Designing a minibinder against Mini-ribonuclease 3

A tyrosine near the C-terminus of bacterial Mini-ribonuclease 3 offered a binder an aromatic ring to lean on, along with a hydroxyl and backbone atoms for hydrogen bonds. A 66-residue minibinder was modelled against the site around it. Every structure here was computed rather than measured, as was every judgment that a change strengthened, weakened or preserved binding.

Target sequence: MEQGLNEFIRKQFALEKQDIRSYSPLTLAFIGDGVFDLIVRTVIVGEGNTKPSMLHGHSAHFVKATAQSKMMECLETLLTEEEESYYRRGRNAKSKTTAKNASVIDYRRATGLETLMGYLYLTGQLERAIELTRKGLEYYGK

Starting binder: LKEQVKALVEEIKETAKEAVKSPMVAYVIVFFAKGTAETEEKSLQEKYNELKKILSDLQEMVAENQ

The binder's second helix lay across the site, with V28, F31 and F32 against largely nonpolar surface and K34, G35 and E38 around that tyrosine, the target's Y140. Its third helix met target K51, S53 and M54. Each design was made from the working design, the best so far, and compared with it. The starting binder held that role first.

The F32L+G35P variant was predicted to lose a great deal of affinity for the target. In helix 2, F32 had rested against target V40, G57, H58 and K64, and the G35 backbone had hydrogen-bonded to target Y140. The variant could not be placed reliably. Leucine may have filled the space poorly and proline may have distorted the helix, but their effects could not be separated.

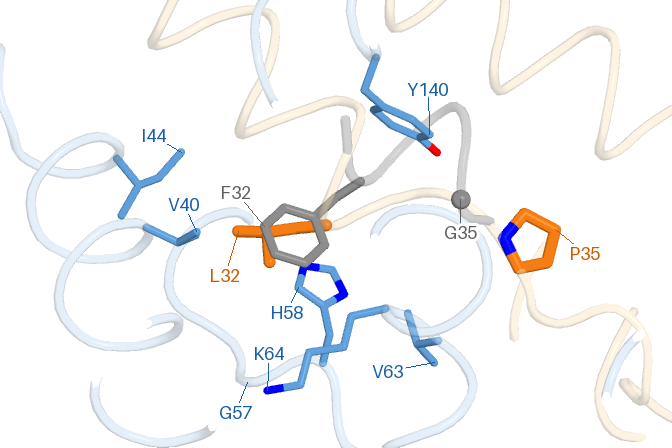
F32L+G35P near target V40, H58, K64 and Y140, with old side chains gray, new ones orange and target residues blue. Each close-up shows one of several predicted models, with close polar atoms joined by dashes; the description keeps to bonds found in a majority of the models.

Versus the working design, G35F bound far worse in the model. The new ring reached target T66, A67, K70 and Y140, but the backbone hydrogen bond to Y140 disappeared, and the binder's V30, F31 and F32 lost touch with target G141, F36 and G57, respectively. The bulk probably wedged helix 2 out of its seat.

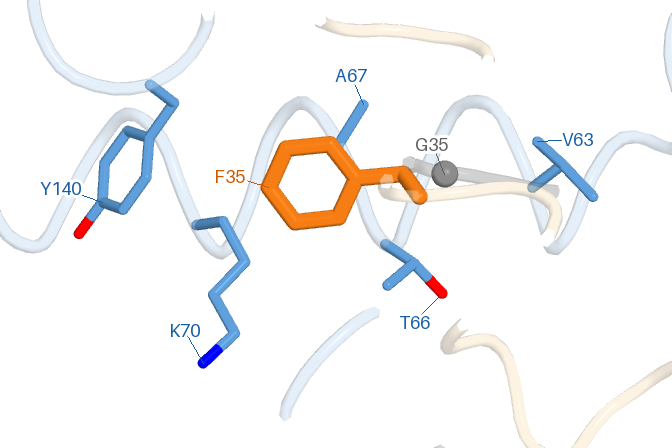
G35F beside target T66, A67, K70 and Y140.

E38L, compared with the working design, produced about equivalent predicted binding. At the end of helix 2, the glutamate had touched and hydrogen-bonded to target Y140, whereas leucine lay against target K70. The binder's G35 also lost its bond to the tyrosine, while its E40 gained one to the backbone of target S103. These shifts may have cancelled, and the change was not kept.

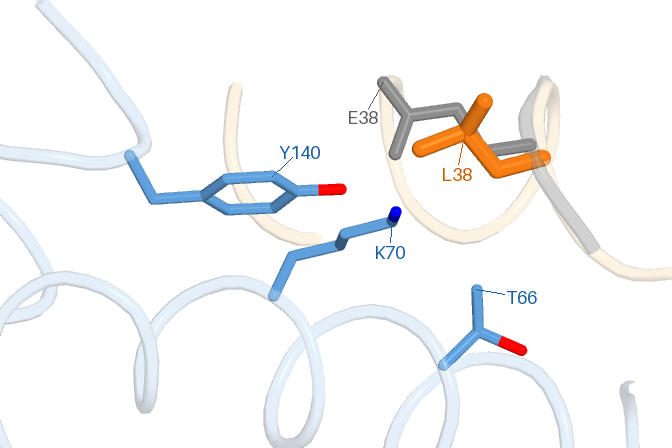
E38L with target T66, K70 and Y140.

On the prediction, I called K34P a heavy loser for binding the target. The lysine had leaned on target Y140 and hydrogen-bonded to the target backbone at Y140 and K142. With proline, no dependable binding arrangement emerged. Proline lacks the amide hydrogen that a helix relies on, so it probably disrupted helix 2 as well.

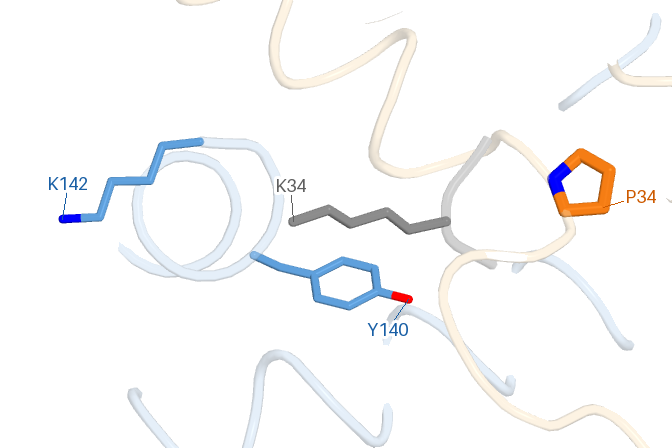
K34P laid onto the earlier design's pose, beside target Y140 and K142.

As a result of K42R+E60D, computed affinity was neither clearly gained nor lost, and neither change was kept. In the loop after helix 2, arginine held on to target F62 but left V63. In helix 3, the shorter aspartate gave up the salt bridge to target K51 and only grazed it. The binder's F31 gained contact with target Q68. That salt bridge seemed dispensable, unless other shifts compensated.

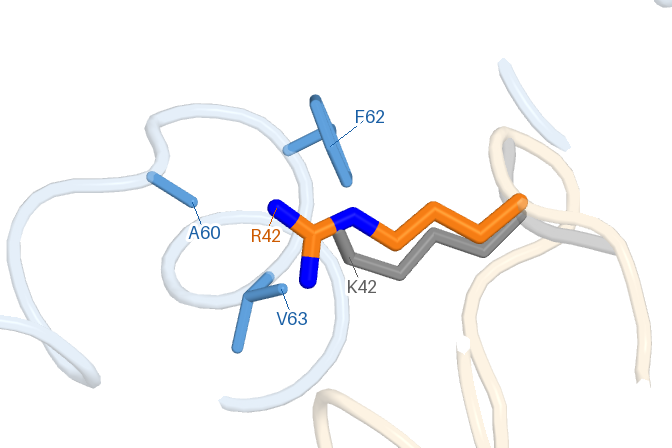
K42R near target A60, F62 and V63.

Per the model, binding after K34N+E60Q moved downward. Asparagine still touched and hydrogen-bonded to target Y140 but did not reach K142, and neutral glutamine lay against target K51 without a salt bridge. The binder's F32 also left target G57. Since the previous design had tolerated losing that bridge, suspicion fell on position 34, although the pair could not prove it.

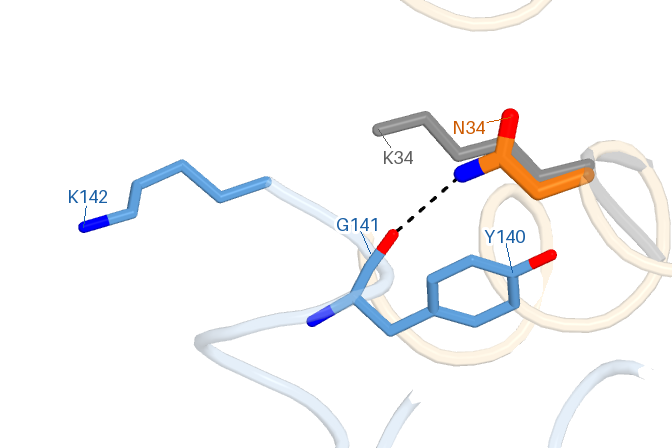
K34N beside target Y140, G141 and K142.

The F32E variant was expected to lose much of its affinity. It replaced the ring lying among target V40, G57, H58 and K64 with a carboxylate, and the binder no longer settled convincingly on the target. Taking a charge out of water is costly, so this position probably needed a nonpolar side chain.

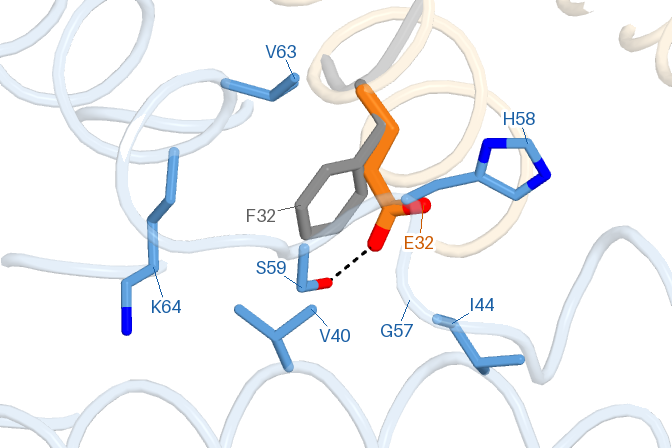
F32E among target V40, I44, G57, H58 and K64.

Against the working design, V28Q was modelled to bind worse. The helix 2 valine had touched target V43, I44 and L137. Glutamine left L137 and formed hydrogen bonds to target H58 and the V40 backbone, while the binder's F32 lost target V40 and its G35 lost the bond to target Y140. The longer, polar side chain seemed to intrude on its neighbours' packing.

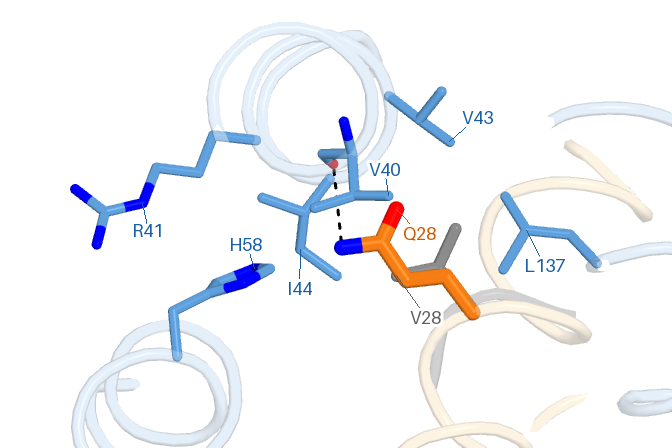
V28Q among target V40, V43, I44, H58 and L137.

Y27V+L58F in the binder produced looser predicted binding. In helix 2, the tyrosine had spanned target E138, G141 and K142, whereas valine touched L137 and G141. In helix 3, phenylalanine met target M54 just as leucine had. The binder's M24, V28 and F32 also shed contacts. Losing the broad tyrosine ring was a plausible cause, but neither change was tested alone.

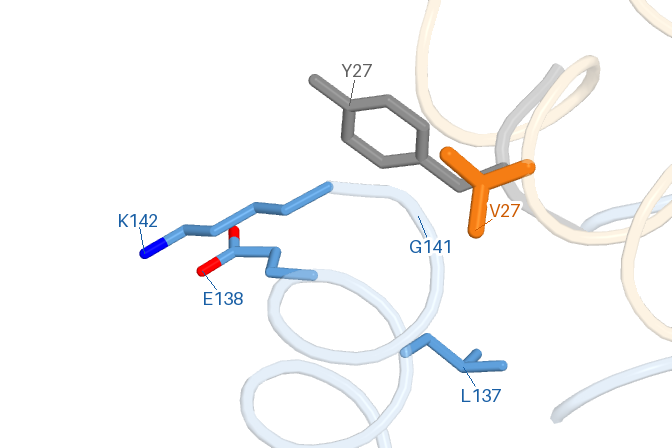
Y27V near target L137, E138, G141 and K142.

I called V28A a predicted winner for binding the target, and it became the working design. Alanine kept target V43 but gave up I44 and L137. In exchange, the binder's F32 reached target I44 and its T39 hydrogen-bonded to target T66. A smaller side chain may have let helix 2 settle better, which also fitted the result with the larger glutamine. A residue could evidently touch less while the whole design improved.

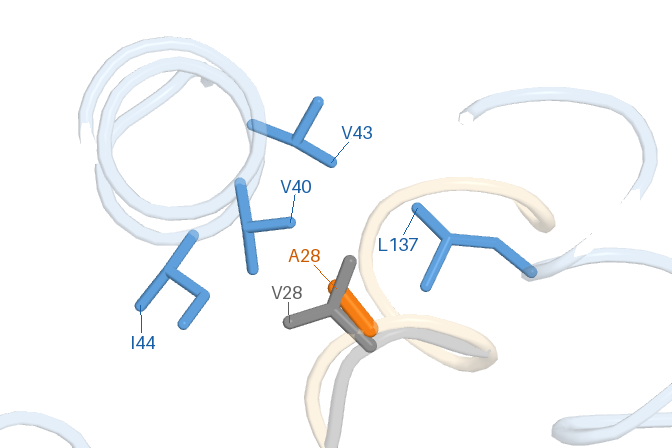
V28A among target V40, V43, I44 and L137.

As a result of K34I, now on the V28A background, predicted affinity was lost. Isoleucine still leaned on target Y140 but made none of the lysine's hydrogen bonds to it, and the neighbouring G35 bond went too. The binder's Y27 and V30 parted from target K142 and G141, respectively. Nonpolar contact alone apparently could not secure this end of the target helix.

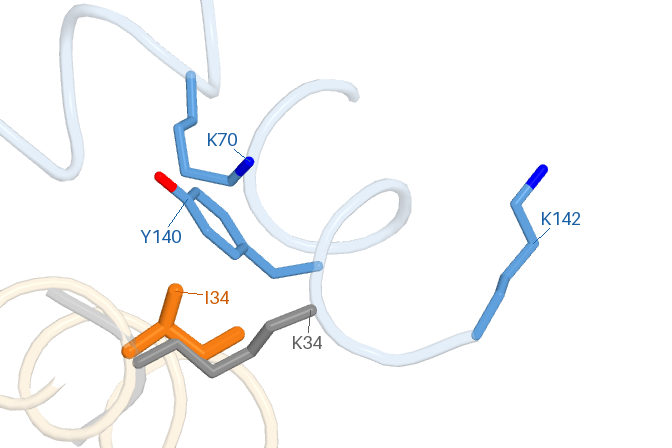
K34I with target K70, Y140 and K142.

In the model, E40M moved binding downward relative to the working design. This loop glutamate had touched target A102. Methionine touched target S103 instead, and the binder's E60 stopped resting against target K51. These small shifts did not clearly explain the loss.

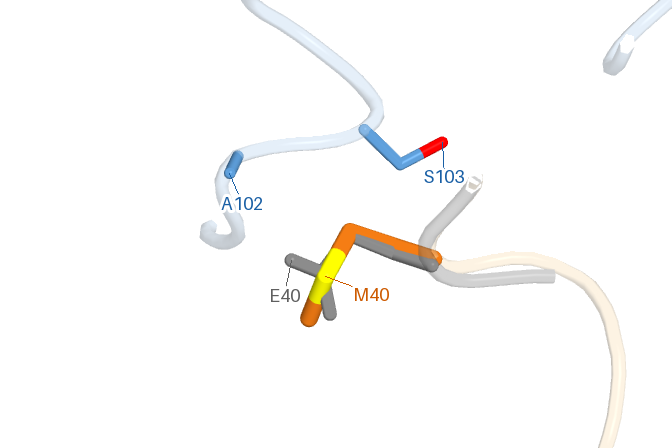
E40M beside target A102 and S103.

The M24V+L58M variant was predicted to suffer a large drop in affinity. Near the start of helix 2, M24 had reached target R134, while valine met target V43 instead. Position 58 stayed against target M54, and the binder's T39 lost its hydrogen bond to target T66. The short, branched valine may have shifted the helix, though the blame could not be assigned to either change.

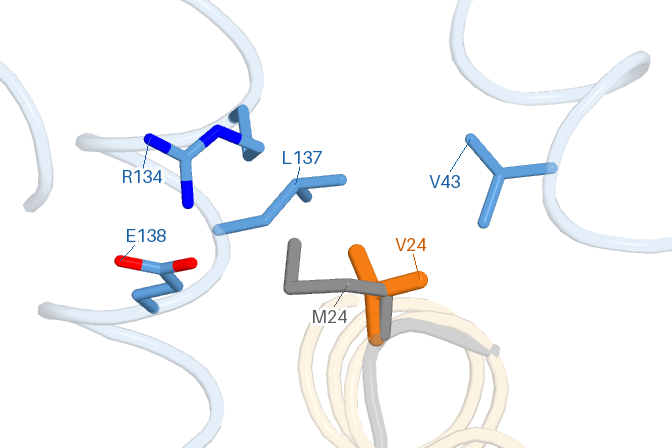
M24V near target V43, R134, L137 and E138.

Versus the working design, D57H bound worse by computation. The helix 3 aspartate had touched target K51 and M54 and hydrogen-bonded to both the backbone and the side chain of target S53. Histidine retained only M54. A compact carboxylate can accept bonds from an amide and a hydroxyl together, a fit the bulkier ring probably could not copy.

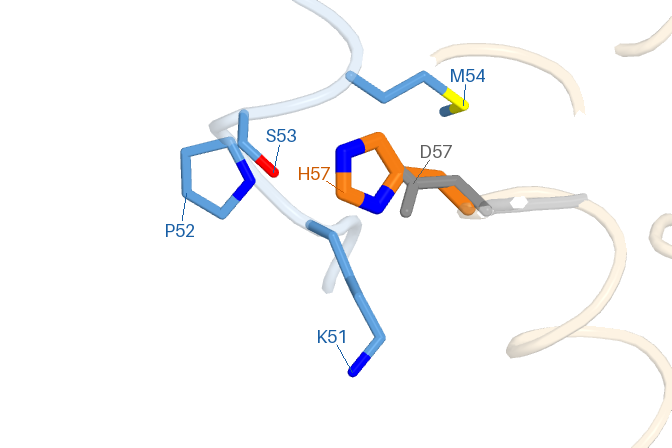
D57H beside target K51, P52, S53 and M54.

K34R+T36I, set against the working design, gave roughly equivalent modelled binding and was not carried forward. Arginine lay on target Y140 and hydrogen-bonded to the target backbone at Y140 and K142. Further along helix 2, isoleucine touched target V63 as threonine had. Arginine seemed able to stand in for lysine as another long, positive hydrogen-bond donor.

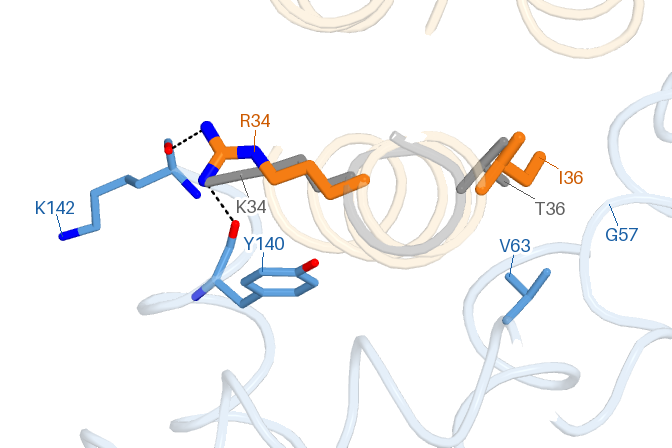
K34R+T36I with target G57, V63, Y140 and K142.

Going by the prediction, I called V30S a loser by a wide margin. The helix 2 valine had covered target G141, whereas serine scarcely brushed target Y140. The binder's Y27 lost target K142, its F32 lost target V40, and its K34 backbone lost a bond to target Y140. Glycine leaves room for a partner's side chain, and the small, polar serine probably failed to fill it.

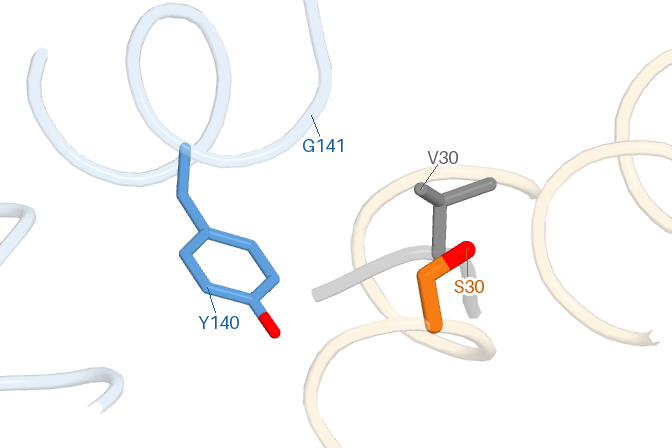
V30S beside target Y140 and G141.

With A28E+E41S, a great deal of computed affinity was lost. Alanine had touched target V43, and the loop residue E41 had touched target F62 and hydrogen-bonded to target S103. The variant had no trustworthy placement. A larger, charged residue at position 28 was the likelier cause, given the glutamine and alanine results, but E41S may have contributed.

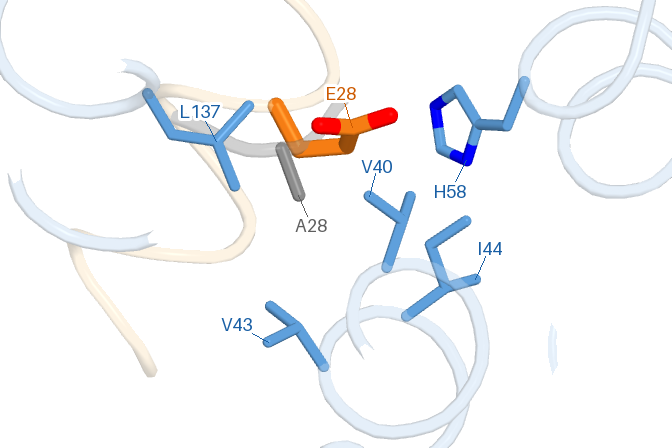
A28E among target V40, V43, I44, H58 and L137.

Per the model, binding after V25R went down. Early in helix 2, arginine preserved the valine's contact with target E47 and added hydrogen bonds to the target backbone at I44 and N49, while the binder's K21 stopped leaning on E47. The contacts did not readily explain the loss, although ordering and dehydrating an arginine may have cost more than its bonds repaid.

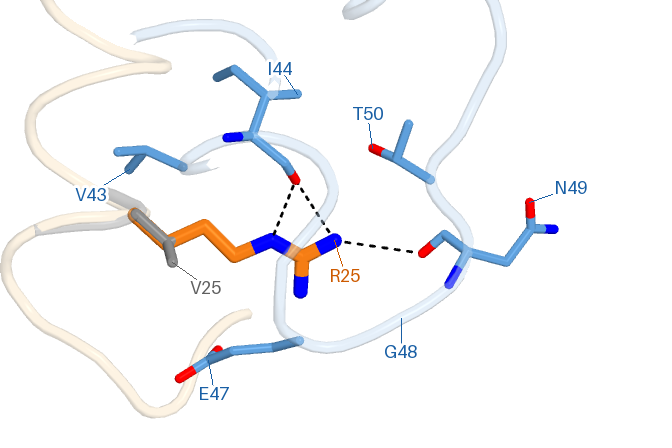
V25R near target I44, E47 and N49.

The L1M+E38D variant was predicted to gain affinity, and both changes entered the working design. Position 1 made no lasting contact with the target before or after. At position 38, aspartate kept the hydrogen bond to target Y140 without the glutamate's packing against it. The shorter side chain may have made that bond with less loss of freedom, but neither change was isolated and the contacts left the gain unexplained.

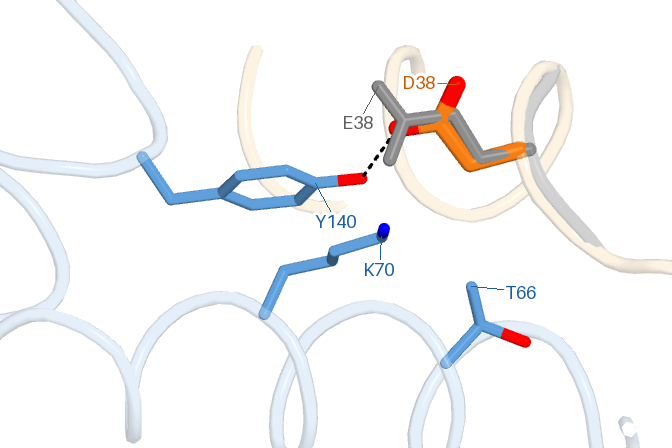
E38D with target T66, K70 and Y140.

The best design overall was therefore L1M+V28A+E38D. It was predicted to bind far better than the starting binder, and its interface was modelled with confidence.

Final binder: MKEQVKALVEEIKETAKEAVKSPMVAYAIVFFAKGTADTEEKSLQEKYNELKKILSDLQEMVAENQ

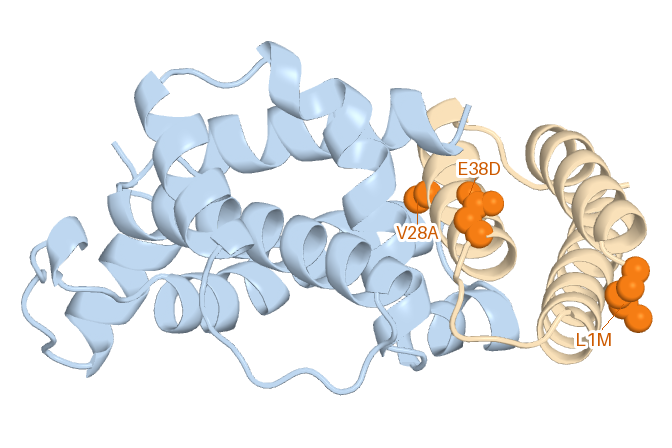
The whole final complex, with the target pale blue, the binder pale orange and the side chains of L1M+V28A+E38D as orange spheres.

Taken together, the predictions favored a closely seated helix 2 with a nonpolar centre. The binder's F31, never varied, lay among target F36, A67, Q68, M71, L137 and Y140, while its F32 met target V40, I44, H58 and K64. Beside these rings, small residues fared best, namely alanine at 28 and glycine at 35. Around target Y140 and G141, the predictions favored a nonpolar valine at binder position 30, a long, positive donor at 34 and, less certainly, aspartate at 38. In helix 3 they favored D57 facing target S53, while the salt bridge from binder position 60 seemed to matter less. They also supported keeping the binder's V25 and E40 and, on the weaker evidence of paired changes, M24 and Y27. They argued against proline within helix 2, bulk at 35, long polar or charged side chains at 28 and 32, and new contacts bought at the expense of the packing around them.